A tyrosine lay along one helix of the target, ringed by nonpolar side chains of a 63-residue helical minibinder. The target was an IMS import disulfide relay-system CHCH-CHCH-like Cx9C domain-containing protein from Phytophthora, or possibly one domain of it. All structures and binding effects described here came from computation rather than measurement.

Target sequence: MDDLPSCFTTVRFIQAIWDGDAKEEDVLALETNRHLSGMYRNLRSCDSRFNAMRERGDAEDAGVDPATLPVASQLYAEFITCAGGALCEKATTAWTTCVESVQTQNKSIRDCDHVKKLMERCMSSKTEDLLKGLQPQIYRPSAAP

Starting binder, the first working design: MNLEEFFKKMREYERELIEAVKNAKSGADVEKVQEALRKLMKLIFSPESLFEEPEVIEALIKL

Folding the sequences together gives this model.
């Protein structure tokens, strides 16, 4: 299914196709894990922002003049702020608050390095959680590391 | 990496993932799908160098 939705839902369809007898209800079982369900649902709210980035990339590959396309940095900023809020709300809020002060006080973005690192570490950790949580639904019954 | 490279890699990694899924026939192919998925998710959620791009910083301030 080549028009699968955003970065997260694509994994659902891939796992279902991969097993041959996985059904949509089996993929939805991933969403009933309360920790992953919350992160999954929050990331779904970012689907339009991810798709906007994908669509811009596709248009550029098709030869559309970049000057007529949405600004790449704006699309990315909207996406990463949304994804950060979905996965790492507190760290992302601290980072965006600090970034806003760069404009209002003419500070260096380097003054935000500590909150940037906190957000990056949290995002990396949550990404690993998502990867681990998405894998066991298909192989869980007898596999324990 | 800069923003142009990010968009190119995002599309490249997504195509690699889709192709790995289409070609998967057995459990041995699972590892290829998992690696493609890991590359894509790490790219889109943890792009450390992009937080320093001047045009990205400017866009964040305007939000």
């Amino acid at each position: 299914m080549d028009d699968l939705p955003s970065c997260f839902t694509t994994v659902r369809f891939i796992q279902a196709i991969w097993d041959g007898d996985a059904k949509e209800e089996d993929v939805l079982a991933l969403e009933t894990n309360r920790h992953l369900s919350g992160m999954y649902r929050n990331l779904r709210s970012c689907d339009s922002r991810f798709n906007a980035m994908r669509e811009r990339g596709d248009a550029e590959d098709a030869g559309v003049d970049p000057a007529t396309l949405p600004v790449a940095s704006q699309l990315y900023a909207e996406f990463i702020t949304c994804a950060g809020g979905a996965l790492c709300e507190k760290a992302t809020t601290a980072w965006t608050t600090c970034v806003e002060s760069v404009q209002t006080q003419n500070k260096s973005i380097r003054d935000c390095d500590h909150v940037k690192k906190l957000m990056e570490r949290c995002m990396s950790s949550k990404t690993e959680d998502l990867l681990k949580g998405l894998q066991p639904q298909i192989y869980r019954p007898s596999a324990a590391p | 990496m800069n923003l142009e490279e990010f968009f190119k890699k995002m599309r490249e990694y997504e195509r690699e993932l889709i192709e790995a899924v289409k070609n998967a026939k057995s459990g041995a192919d699972v590892e290829k799908v998992q690696e493609a998925l890991r590359k894509l998710m790490k790219l889109i959620f943890s792009p450390e160098s992009l937080f320093e791009e001047p045009e990205v910083i400017e866009a964040l301030i305007k939000l």

## Mutant 1: E14R and K42F

With E14R and K42F, the binder was predicted to grip the target better. On binder helix 2, K42 had formed a salt bridge with target E128; phenylalanine instead lay against S124, T127 and L131, plausibly burying more nonpolar surface. On helix 1, R14 exchanged the glutamate's bridge to target R54 for one to D19, despite remaining near the positive R54. Neither substitution could be credited alone, and both entered the working design.

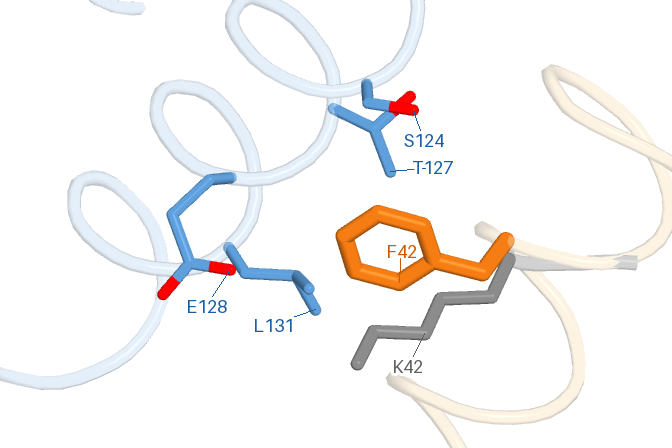
K42F beside target S124, T127, E128 and L131, with the old side chain gray, the new one orange and target residues blue. Dashes in these pictures mark polar contacts in a single prediction; the text goes by what most predictions agree on, which may be fewer bonds.

## Mutant 2: M10S and E55I

With M10S and E55I introduced, predicted affinity held steady, and neither was kept. Serine lost the methionine's contact with target M53, but binder F6 picked up that residue, perhaps compensating. On helix 4, isoleucine met target S73 as glutamate had.

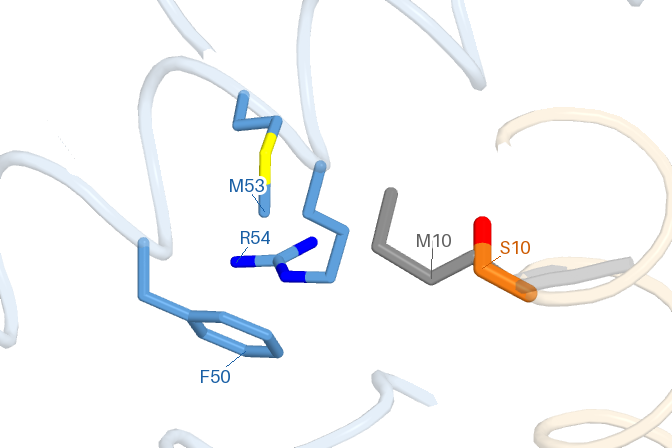
M10S with target F50, M53 and R54.

## Mutant 3: L50I and E55A

The binder bearing L50I and E55A was predicted to perform like the working design, which stayed unchanged. On helix 3, I50 preserved the contact with the target's tyrosine, Y76. A55 only grazed target S73, again suggesting that the glutamate contributed little.

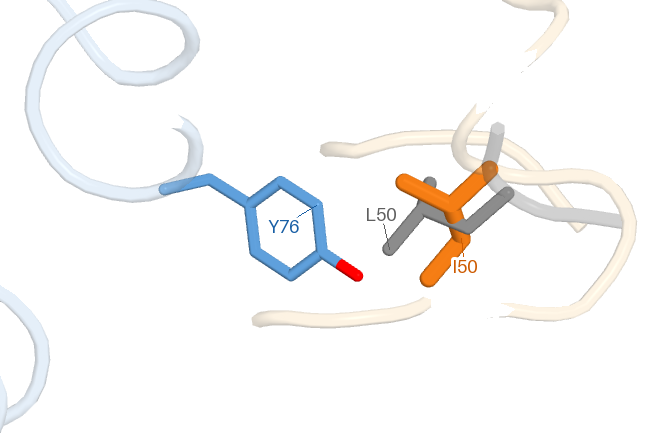
L50I with target Y76.

## Mutant 4: V30I and I61M

No effect on affinity was expected from V30I and I61M, and neither was adopted. Position 30, on binder helix 2, moved from target F8 to W18 and Y139, exchanging one aromatic surface for another. On helix 4, methionine covered the same target residues as isoleucine: V99, V102 and Q103.

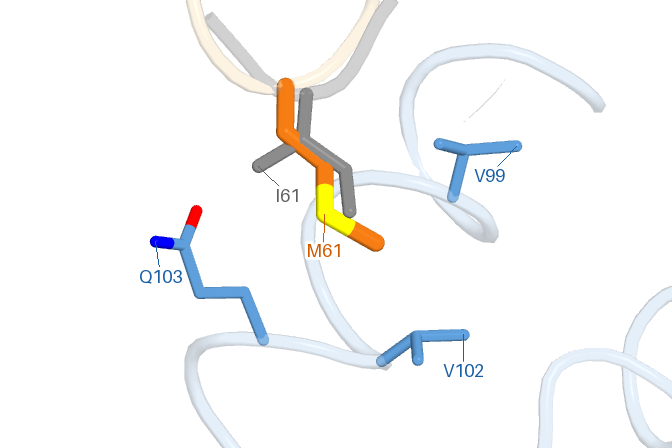
I61M with target V99, V102 and Q103.

## Mutant 5: K22W and I44M

With K22W and I44M, the modelled grip was about the same. Binder K22 had lacked a steady partner, whereas tryptophan reached target M1. M44 retained target F50 and traded W18 for F79. A contact at a probably mobile chain end may have been worth little, and the pair was set aside.

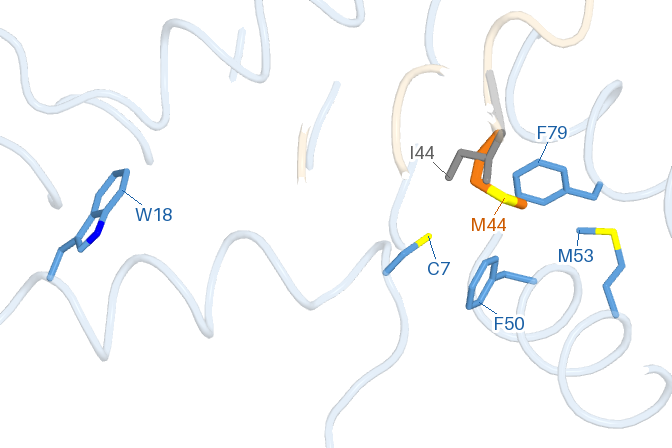
I44M with target C7, W18, F50, M53 and F79.

## Mutant 6: M10Q and R14E

With M10Q and R14E introduced, predicted affinity fell, so M10 and R14 stayed. Where methionine had rested on target M53, polar glutamine only skimmed the surface. The restored E14 regained its salt bridge to target R54, while the bridge to D19 disappeared. Since serine had been tolerated at position 10, the reversal at 14 was a plausible cause, although it was not isolated.

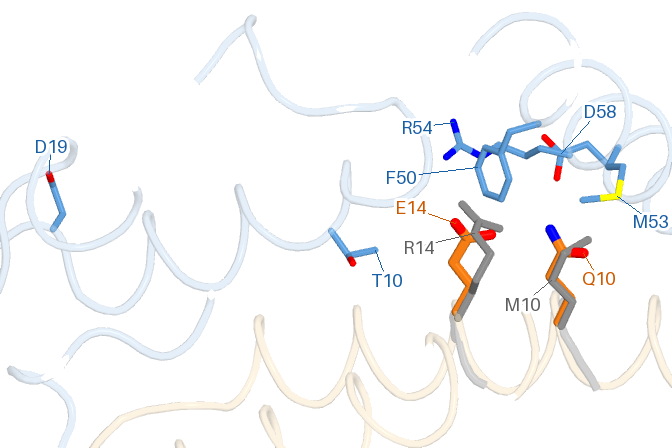
R14E and M10Q with target T10, D19, F50, M53, R54 and D58.

## Mutant 7: M10Y and F45Y

The binder bearing M10Y and F45Y underperformed the working design in the prediction and was dropped. On helix 2, F45 had occupied a hydrophobic pocket formed by target L43, F79, A83 and L87. Tyrosine stayed there but exchanged W18 and M123 for T127, and burying its hydroxyl may have been costly. Binder Y10 shifted from target M53 to F50 and R54, so its bulk could also have contributed.

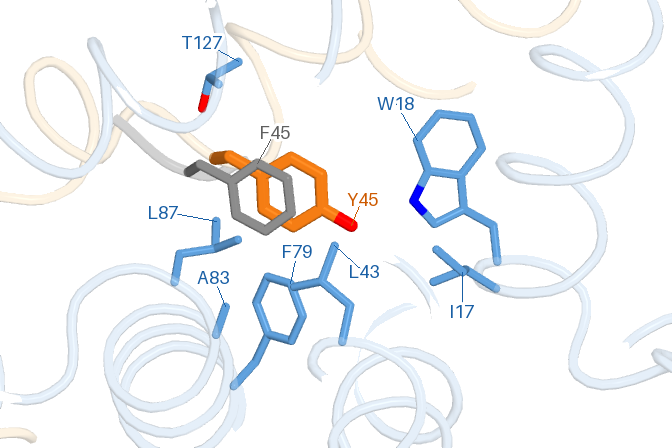
F45Y with target I17, W18, L43, F79, A83, L87 and T127.

## Mutant 8: L3I and V30I

The expected effect of L3I and V30I on affinity was neutral, and neither was retained. Near the start of helix 1, I3 preserved the leucine's contacts with target A72, S73 and Y76. Position 30 lost target F8 without finding another steady partner, suggesting that this contact was dispensable.

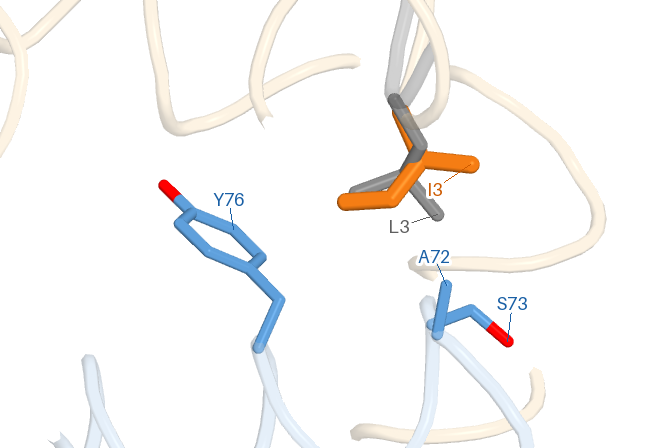
L3I with target A72, S73 and Y76.

## Mutant 9: F6L and E52K

With F6L and E52K, the binder was predicted to hold the target less well, and both were discarded. L6 still touched target Y76, though without an aromatic ring. On helix 3, E52K removed the salt bridge to target K116 and reversed the charge that had complemented it. Either loss could have accounted for the decline.

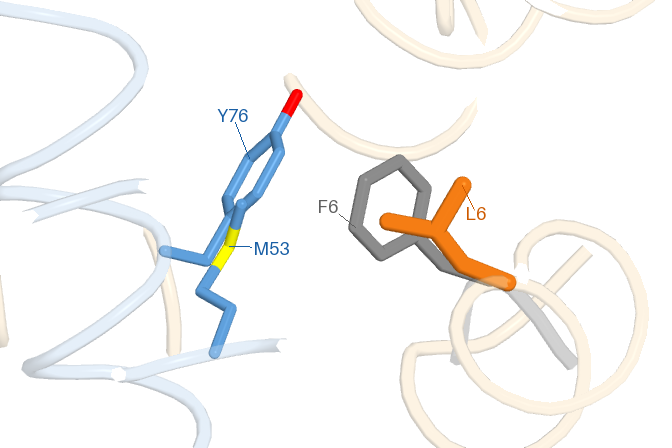
F6L with target M53 and Y76.

## Mutant 10: L3N and R14K

With L3N and R14K introduced, computed affinity fell sharply, and the working design stood. No reliable bound arrangement emerged, so new contacts could not explain the result. Asparagine put a polar amide where leucine had met target A72, S73 and Y76. That was the larger chemical change, but lysine might also have failed to reproduce the arginine's interactions.

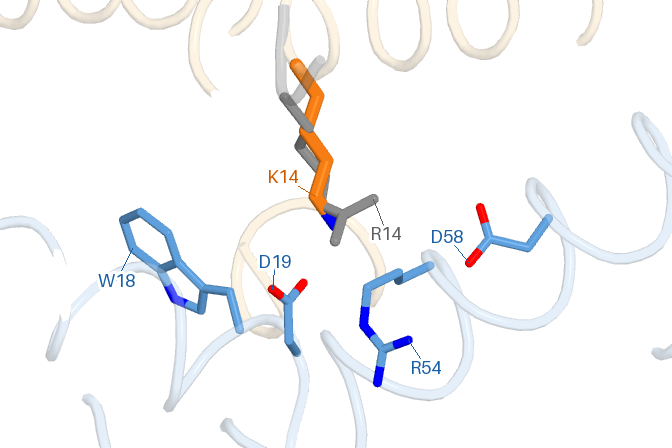
R14K laid onto the earlier design's pose, with target W18, D19, R54 and D58.

## Mutant 11: A24G and I61V

The binder bearing A24G and I61V matched the working design in predicted binding and was not carried forward. In a binder loop, A24 had touched target F8; glycine merely brushed W18. V61 kept target V99 and Q103 but lost V102. Both positions apparently tolerated trimming.

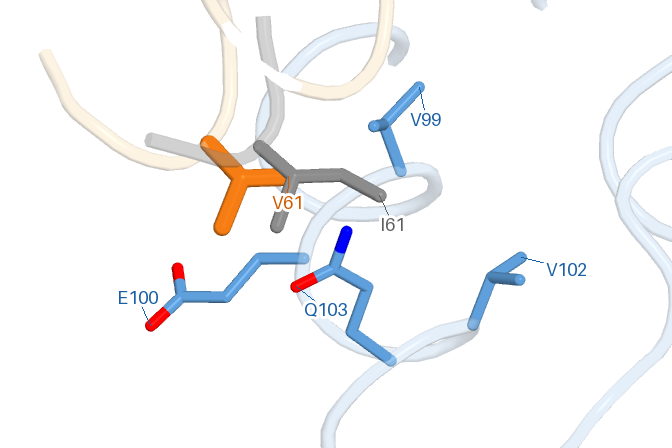
I61V with target V99, E100, V102 and Q103.

## Mutant 12: L3D and F51I

The predicted effect of L3D and F51I on affinity was strongly detrimental, and both were rejected. On helix 3, F51 had nestled among target Y76, I80, W95, K116, M119 and E120; isoleucine reached only K116. Binder D3 lost target Y76 and scarcely met A72 and S73. An underfilled pocket and a charge at a formerly nonpolar contact were both plausible causes.

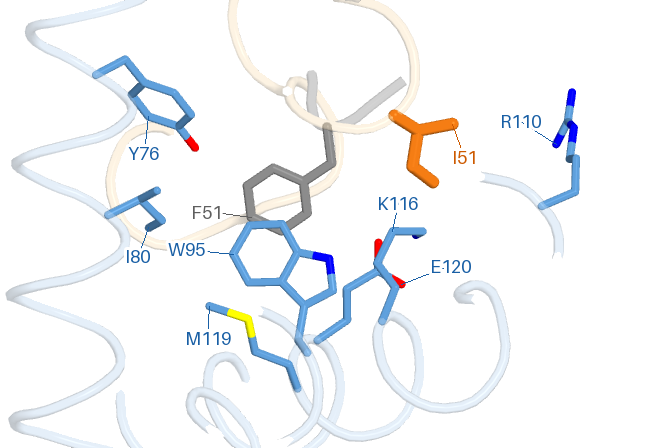
F51I with target Y76, I80, W95, R110, K116, M119 and E120.

## Mutant 13: V21M and I61V

With V21M and I61V, the computed grip remained much the same, leaving the working design in place. On helix 1, position 21 exchanged target M1, L4 and V11 for T10, while V61 retained only target Q103. The lost contacts evidently mattered little, although their pattern did not explain why.

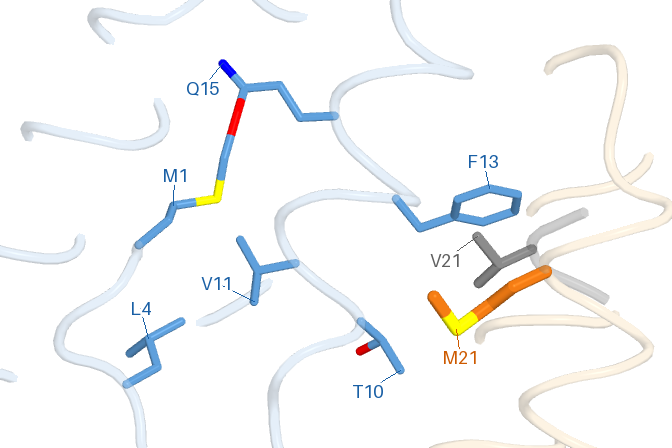
V21M with target M1, L4, T10, V11, F13 and Q15.

## Mutant 14: L50H and F51E

With L50H and F51E introduced, predicted affinity dropped steeply, and neither was kept. The mutant could not be placed on the target with confidence. Binder L50 had leaned on target Y76, and F51 had filled the adjoining pocket. Polar replacements probably suited this surface poorly, especially glutamate, whose charge is costly to remove from water.

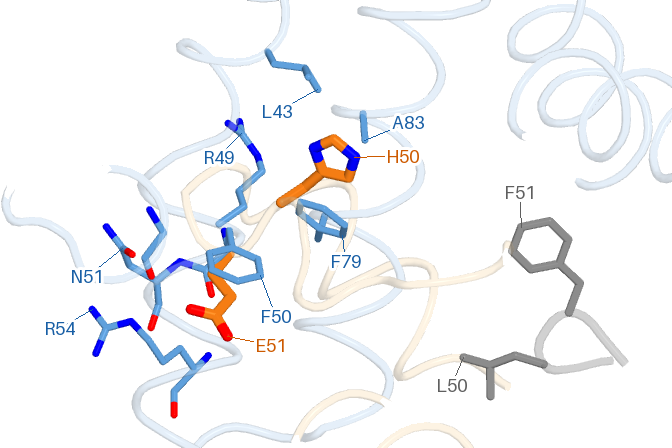
F51E and L50H laid onto the earlier design's pose, with target W18, L43, R49, F50, N51, R54, F79 and A83.

## Mutant 15: M41L and L60F

The binder bearing M41L and L60F was predicted to outperform the working design, and it took that design's place. On helix 4, F60 kept the leucine's contacts with target A77 and W95 and added I80, suggesting that the ring filled this hydrophobic space more fully. On helix 2, L41 retained target L131 while exchanging W18 and L130 for C7. The two contributions were not separated. Binder R14 also lost its bridge to target D19, which therefore appeared inessential.

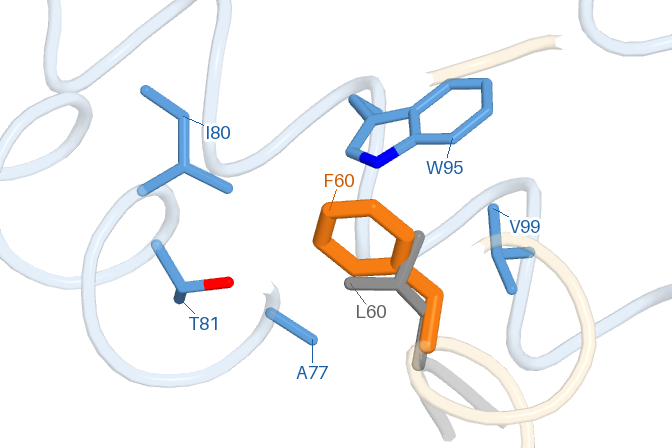
L60F with target A77, I80, T81, W95 and V99.

## Mutant 16: F7M and A59L

The computed effect of F7M and A59L on affinity was severely detrimental, and both were discarded. No dependable complex was available to explain it. Binder F7 had lain against target M53, R56 and A72, and A59 against S73. Flexible methionine may have replaced the flat ring poorly, or leucine may have crowded a close approach between helices.

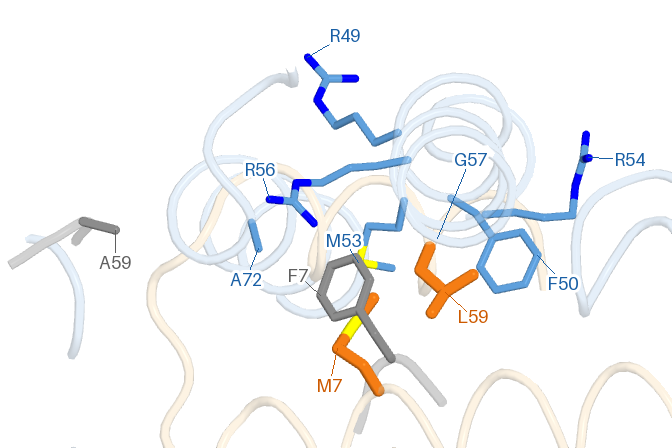
F7M and A59L laid onto the earlier design's pose, with target R49, F50, M53, R54, R56, G57 and A72.

## The resulting design

Mutant 15 was the best design overall. It carried E14R, M41L, K42F and L60F, had a confidently modelled interface, and was predicted to bind far better than the start.

Final sequence: MNLEEFFKKMREYRRELIEAVKNAKSGADVEKVQEALRKLLFLIFSPESLFEEPEVIEAFIKL

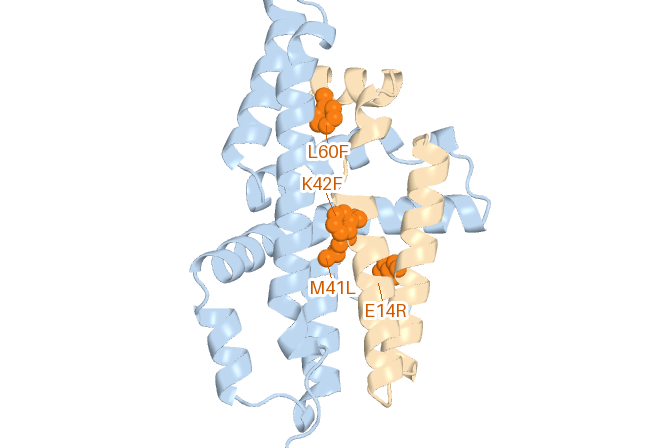
The final complex, with the target pale blue, the binder pale orange and the side chains that differ from the start as orange spheres.

The predictions favored a broad hydrophobic binder face built around phenylalanines: F45 in the pocket by target L43 and F79, F51 and F60 against target I80 and W95, F42 beside target L131, and F7 over target M53. Aliphatic side chains at binder positions 3 and 50 suited target Y76, with leucine or isoleucine accepted. Around this core, binder R11, R38 and E52 paired with target D61, E128 and K116, and the best designs had arginine at position 14. Binder positions 21, 30, 55 and 61 tolerated the replacements tried.

Because substitutions came in pairs, individual preferences remained inferences. Within that limit, the predictions favored avoiding polar or charged residues at binder positions 3, 50 and 51, loss of the rings at 6, 7 and 51, a hydroxyl at 45, a positive charge at 52, and added bulk at 59.